Q: The target is the leucine-responsive regulatory protein of Gammaproteobacteria: MLVKRTPVWVQIELKAHNAESFARFEALVHDTPEVTECVAVGGGVDYLVKFEATTIDTYQRLIDEWLVSDVGIERYFTYIVTKTVKRPSASISIDDLAT

The starting antibody Fv, with heavy (HC) and light (LC) chains each numbered sequentially, is: VH: DVQLQESGPSLVKPSQTLSLTCSVTGDSSTILRWSWIRKFPGNRLEYMGYVSYEGGKYYNPSLKSRISITRDTSKNQYYLDLNSVTTEDTATYYCANWFLYYWGQGTLVTVSA VL: DIVLTQSPATLSVTPGNSVSLSCRASQSISSLLHWYQQKSHESPRLLIKYASTLESGIPSRFRGRGRGTRFRLSINSVETEDFGMYFCQQGASKPYTFGGGTKLEIK

Computed backbone of the complex, before any changes:
């Protein structure tokens, strides 16, 4: 039986908005295996992060440990995925769409 | 408040397996990952790897297939197994959290015939 | 692996004077460098996170600076409890690595 993973999306706002603070946070993302997607965004939020964990309790441990790291998170907002409506296709590429 | 304590044998013979336990007391509800680090004679520190609460693992390539880090979340304990030890594995072994902000007191393990 | 080179290996100082310790990385690690103190028969103690952020409970006479490949730890007006080993550690790339240490000793 495969271990069930719970998708969670998180909005991240950093305390500072400079190359150093972005690199610091992005390094933490790369070191966190439970993060399966992370994008930098504009418009008042710095990042959207997708966590896949087995339980909500495990997600809470993960985000609390991120906060303890003092990486520079100002605020975060948690969105628990209840339904995946559409997934990106792994077989589509930019070249396929361009031709 | 969280406290870490290493335990295990202080003397191991060459070719045997070194086995250590990290016991965690206090509020560990904010801890996802636990690391092992060792300090050789001469003050050289080496990061050995980690295990996560979910069972995810990372091992330093320098230790290759000799290392195994496991956990028992029901006992709040984390384990280091290092196979086929030599005298070069003589060191003080520490457990720590993922970011190495909190360290145990360390336990000296001597590998000697 | 990212090599961290600490200098000097030993630093002798009279209490009350100020010192500065160096840590150099073999490639850029941004600000992902941490400083630890280790006194005899104790475990490492975190002093500085992310090159310059002072850990809670650490005296303000400790100050870290640097980014990229060059980092320094400064101690203003060294006190007798400051003698011991100091290590830098990078968190930018696995495996995480440590410098060889600087021993701070009484002159």
């Amino acid at each position: 039986m495969l271990v069930k993973r719970t998708p969670v999306w998180v909005q991240i706002e950093l305390k500072a908005h400079n190359a150093e603070s972005f690199a610091r946070f992005e390094a933490l993302v790369h070191d966190t295996p439970e993060v399966t997607e992370c994008v930098a965004v504009g418009g008042g939020v710095d990042y959207l992060v997708k966590f896949e964990a087995t339980t909500i309790d495990t997600y809470q441990r993960l985000i609390d440990e991120w906060l303890v790291s003092d990486v520079g998170i100002e605020r975060y907002f948690t969105y628990i995925v209840t339904k995946t409506v559409k997934r990106p296709s792994a077989s589509i590429s930019i070249d396929d769409l361009a031709t | 408040d969280v406290q870490l304590q290493e335990s295990g044998p202080s003397l191991v013979k060459p070719s045997q397996t070194l086995s250590l336990t990290c016991s965690v007391t206090g509020d560990s509800s904010t801890i996802l990952r636990w690391s092992w680090i060792r300090k050789f004679p001469g003050n050289r520190l080496e990061y050995m790897g980690y295990v996560s609460y979910e069972g995810g693992k990372y091992y330093n390539p320098s230790l290759k297939s000799r290392i195994s880090i496991t956990r028992d979340t029901s006992k709040n304990q984390y384990y280091l197994d290092l196979n086929s030890v030599t005298t070069e594995d003589t060191a003080t072994y520490y457990c720590a959290n993922w970011f190495l902000y909190y360290w145990g007191q360390g336990t000296l393990v001597t590998v000697s015939a | 692996d990212i090599v961290l080179t600490q200098s000097p290996a030993t630093l002798s100082v009279t209490p009350g004077n100020s010192v500065s310790l160096s840590c150099r990385a073999s490639q850029s690690i941004s600000s992902l460098l941490h400083w630890y103190q280790q006194k005899s028969h104790e475990s490492p103690r975190l002093l500085i996170k992310y090159a310059s952020t002072l850990e809670s409970g650490i005296p303000s006479r400790f100050r870290g600076r640097g980014r990229g490949t060059r980092f320094r730890l400064s101690i203003n007006s060294v006190e007798t409890e400051d003698f011991g080993m100091y290590f830098c550690q990078q968190g930018a790339s696995k495996p995480y690595t440590f410098g060889g240490g600087t021993k701070l000793e009484i002159k």

A: Every structure and binding effect described here is computed, not measured.

Q: What does HC R33N with LC Y96I do?

A: Predicted binding is much weaker. In the starting design, HC Arg33 rests on target Pro33 and forms a salt bridge with Glu34, while LC Tyr96 hydrogen-bonds to target Asp31. The mutations remove a positive charge and a hydroxyl facing this acidic patch, and no reliable pose emerges.

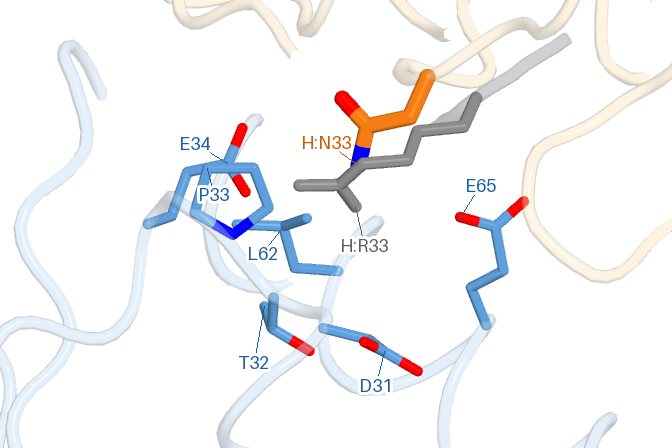
HC R33N near target Pro33 and Glu34, with the old side chain gray, the new one orange and target residues blue. Only one of the repeated predictions is pictured each time, with dashes for its possible hydrogen bonds; the description keeps to bonds found in a majority of the models.

Q: And HC R33E with LC Y96T?

A: Predicted affinity is far lower, and the placement is again uncertain. HC Glu33 would bring negative charge toward target Glu34, and LC Thr96 is probably too short to reach target Asp31.

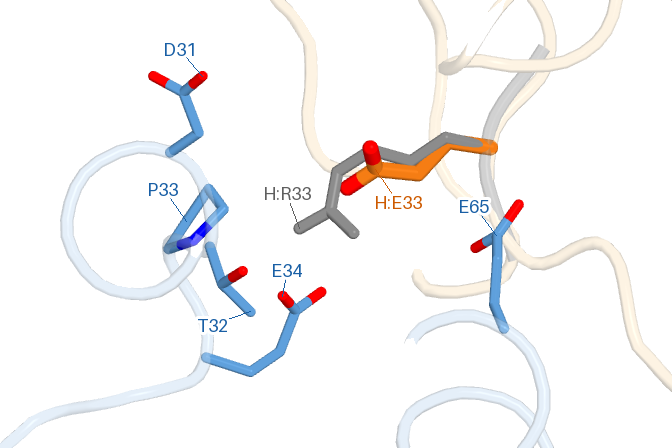
HC R33E, overlaid on the earlier pose, near target Asp31 and Glu34.

Q: What about LC S30R with LC Y50V?

A: The predicted effect is strongly negative. LC Ser30 only grazes the target, but LC Tyr50 lies against target Arg24, Asp70 and Val71. Valine may be too small to cover them, though without a dependable pose either mutation could be responsible.

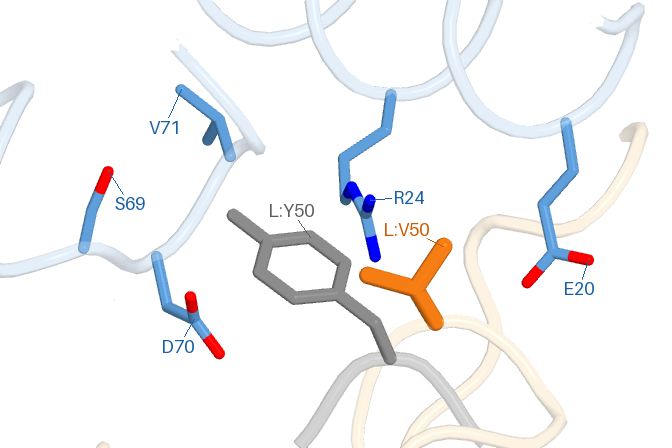
LC Y50V near target Arg24, Asp70 and Val71.

Q: How do HC S29R and HC T30N fare?

A: Predicted affinity is about the same. HC Arg29 makes a backbone hydrogen bond to target Arg61, and HC Asn30 adds target Val68 to threonine's contact with Asp64. HC Ser28 and Ile31 lose their backbone bonds to that arginine, so gains and losses may cancel.

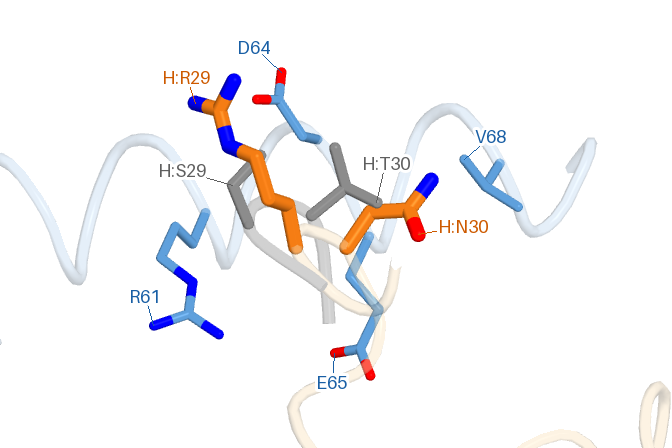
HC S29R and T30N near target Arg61, Asp64 and Val68.

Q: What happens with HC E54D and LC L32I?

A: The design is predicted to bind better and becomes the running best. LC Ile32 touches target Arg24, where leucine touched Ala27, and HC Tyr53 gains a hydrogen bond to target Glu34. Yet the shorter HC Asp54 gives up bonds to target Thr54 and Thr58 and sits near the like-charged Glu34, so the contacts do not readily explain the gain.

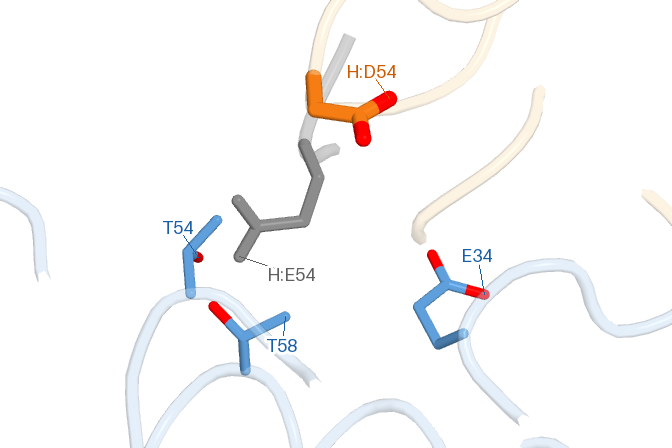
HC E54D near target Glu34, Thr54 and Thr58.

Q: And HC F99L with HC Y101N?

A: This variant is less likely to bind, by the model. HC Leu99 keeps target Glu65 and Ser69 but trades Leu28 for Val68. HC Asn101 loses tyrosine's packing and hydrogen bond at target Ser69. The smaller side chains seem to fill this surface less well.

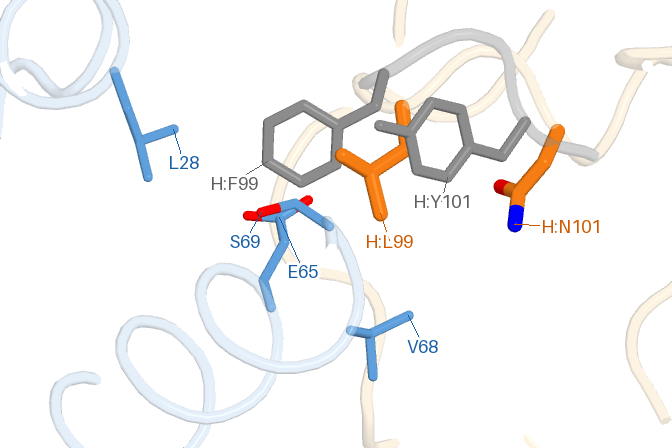
HC F99L and Y101N near target Leu28, Glu65, Val68 and Ser69.

Q: What comes of HC I31N with LC S31D?

A: Predicted binding is stronger, and both mutations join the running best. HC Ile31 had no lasting contact, whereas asparagine hydrogen-bonds to target Glu65 and, through its backbone, to Arg61. LC Asp31 keeps serine's contact with target Glu20 and adds a salt bridge to Arg24. Either polar match could contribute.

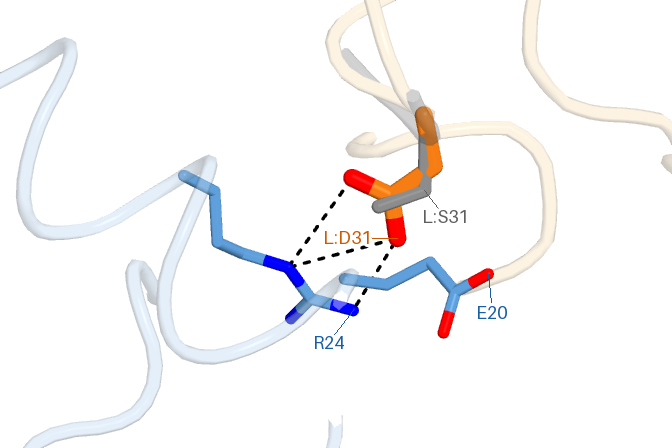
LC S31D near target Glu20 and Arg24.

Q: What about HC F99G with LC D31E?

A: Predicted affinity is much lower, with no trustworthy pose. Glycine removes the HC Phe99 ring from target Leu28, Glu65 and Ser69 and may loosen the loop. That seems a likelier cause than LC Glu31, which retains its charge, but the trial cannot separate them.

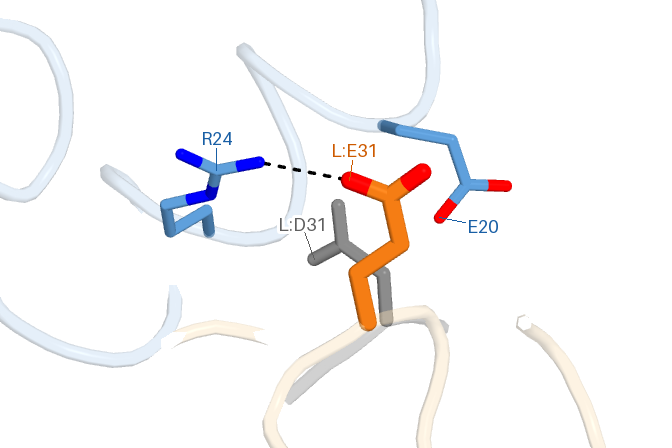
LC D31E near target Glu20 and Arg24.

Q: And HC N97D with LC Y50L?

A: The design is predicted to bind far worse. LC Leu50 keeps only target Asp70, losing Arg24 and Val71. HC Asn97 just brushes target Glu65, while aspartate makes no stable contact and may be repelled. HC Asn31 also loses its hydrogen bond to that glutamate.

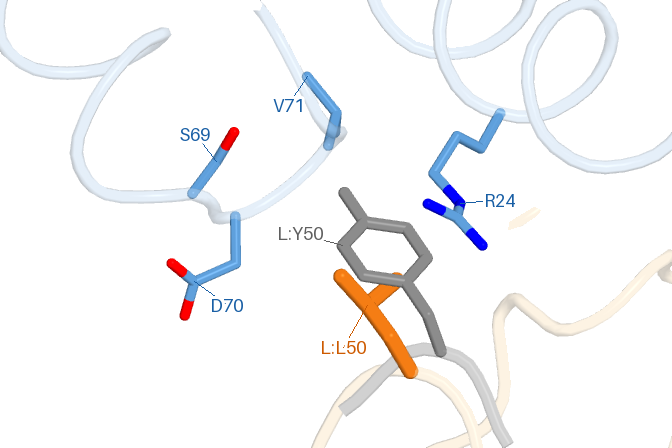
LC Y50L near target Arg24, Asp70 and Val71.

Q: How do HC N31H and LC D31K compare?

A: Predicted binding is essentially unchanged. HC His31 keeps the backbone bond to target Arg61 but loses Glu65, and LC Lys31 stays on target Glu20 without the Arg24 salt bridge. New bonds from HC Thr30 and Arg33 to target Glu65 may compensate. The lost bridge appears dispensable here.

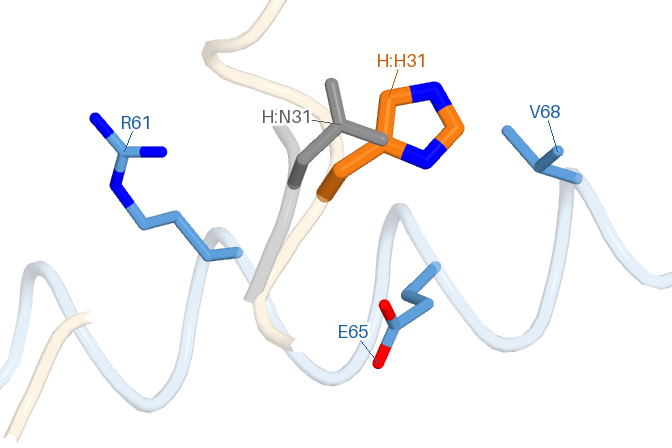
HC N31H near target Arg61 and Glu65.

Q: What does HC S29D with LC Y96N do?

A: The predicted effect is negative. HC Asp29 replaces a backbone bond to target Arg61 with a salt bridge, but LC Asn96 loses tyrosine's packing and hydrogen bond at target Asp31. That loss, along with the bond from HC Asn31 to target Glu65, may outweigh the new bridge.

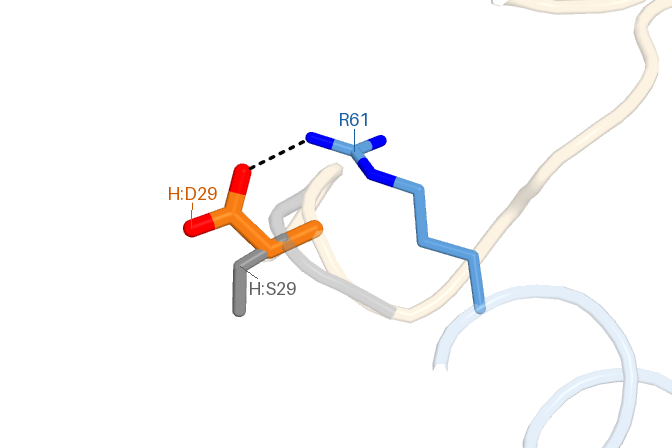
HC S29D near target Arg61.

Q: And HC N31S with HC D54E?

A: Predicted affinity is lower. HC Glu54 regains target Thr54 and Thr58 and forms a salt bridge with Arg5, though it remains near Glu34. HC Ser31 still bonds to target Glu65, but it and HC Ser28 lack the earlier backbone bonds to target Arg61. The extra contacts at HC position 54 do not account for this outcome.

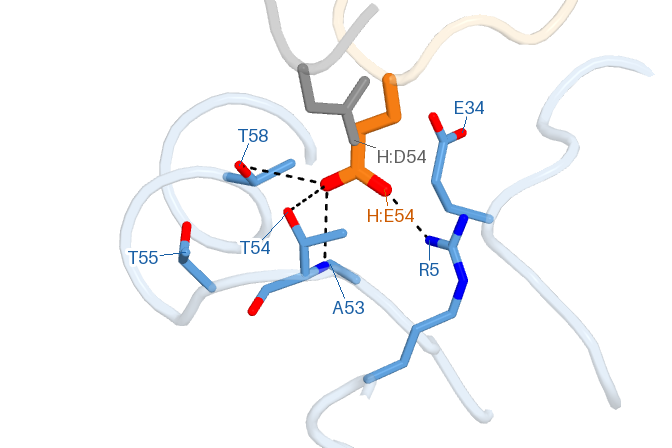
HC D54E near target Arg5, Glu34, Thr54 and Thr58.

Q: What about HC N97D with LC A92S?

A: The model makes this design less likely to bind. LC Ser92, like alanine, hardly reaches target Ala27. HC Asp97 again finds no steady partner, and HC Asn31 again loses its bond to target Glu65, suggesting that negative charge is unwelcome here.

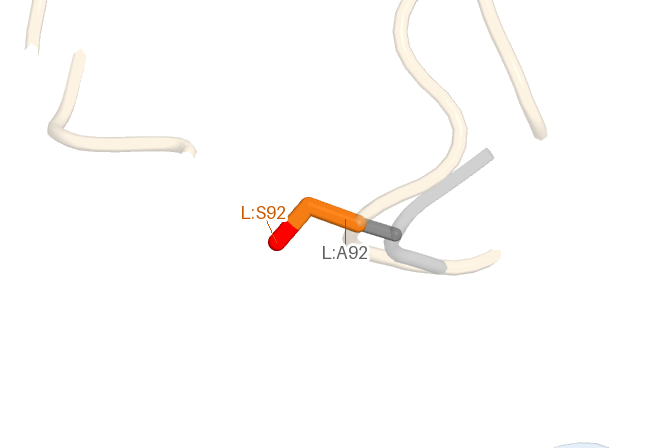
LC A92S, with no target residue close enough to be drawn.

Q: How does HC S52A with HC Y101N fare?

A: Predicted binding is far weaker. HC position 52 only skims target Glu34 either way, while HC Asn101 again loses target Ser69. HC Ser28 and Asn31 also lose their backbone bonds to target Arg61, so the disruption seems to spread across the interface.

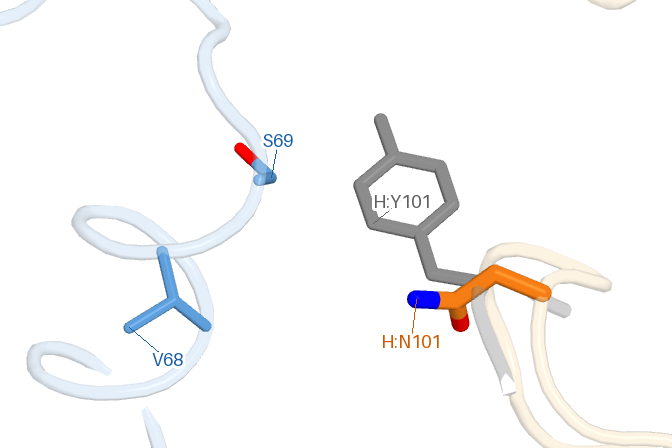
HC Y101N near target Val68 and Ser69.

Q: And HC S29R with HC L32Y?

A: Predicted affinity is higher, making this the running best. HC Tyr32 keeps leucine's contacts with target Arg61, Leu62 and Glu65, and also packs against and hydrogen-bonds to Glu34. HC Arg29 trades serine's backbone bond to target Arg61 for one to Glu65 and lies against Asp64. S29R brought no gain alongside T30N, which hints at the tyrosine, but neither mutation is tested alone.

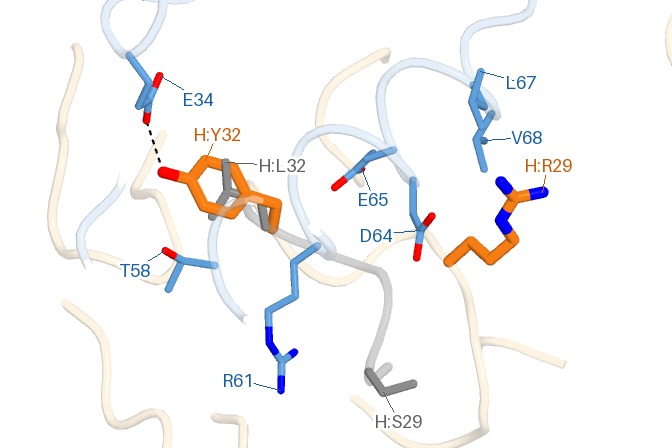
HC S29R and L32Y near target Glu34, Arg61, Asp64 and Glu65.

Q: Which design is best overall?

A: That one, which is predicted to bind far better than the start and has a confidently modelled interface. It carries HC S29R, I31N, L32Y and E54D, plus LC S31D and L32I: VH: DVQLQESGPSLVKPSQTLSLTCSVTGDSRTNYRWSWIRKFPGNRLEYMGYVSYDGGKYYNPSLKSRISITRDTSKNQYYLDLNSVTTEDTATYYCANWFLYYWGQGTLVTVSA VL: DIVLTQSPATLSVTPGNSVSLSCRASQSISDILHWYQQKSHESPRLLIKYASTLESGIPSRFRGRGRGTRFRLSINSVETEDFGMYFCQQGASKPYTFGGGTKLEIK

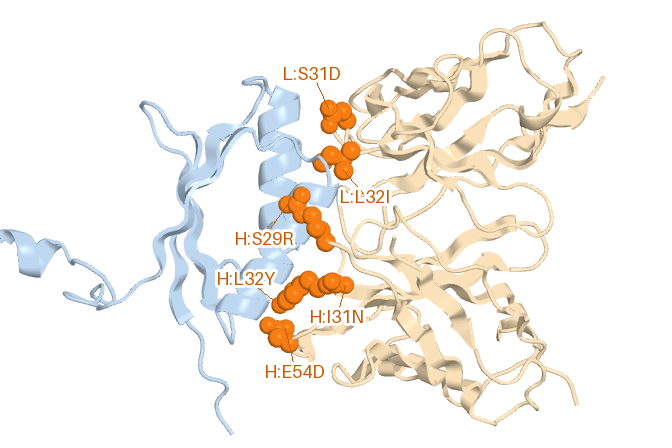
The final complex, with the target pale blue, the binder pale orange and side chains that differ from the start as orange spheres.

Q: What does this target want from a binder?

A: The predictions favor a positive charge at HC Arg33 and hydrogen-bonding aromatics at HC Tyr32 and LC Tyr96, facing target Asp31 and Glu34. They favor large rings at HC Phe99 and Tyr101 around target Ser69, and at LC Tyr50 across target Arg24, Asp70 and Val71. HC Trp98, never mutated, sits centrally against target Leu62, Glu65 and Trp66.

HC positions 29 to 33 hold target Arg61 and Glu65 largely through backbone bonds, with arginine at 29 and asparagine at 31 in the best design. LC position 31 appears to tolerate either charge, and the shorter aspartate is preferred at HC position 54 in the combinations tried.

The predictions argue against shrinking the interface aromatics, replacing HC Arg33 or putting an acid at HC position 97. Because the mutations come in pairs, each single-position preference remains an inference.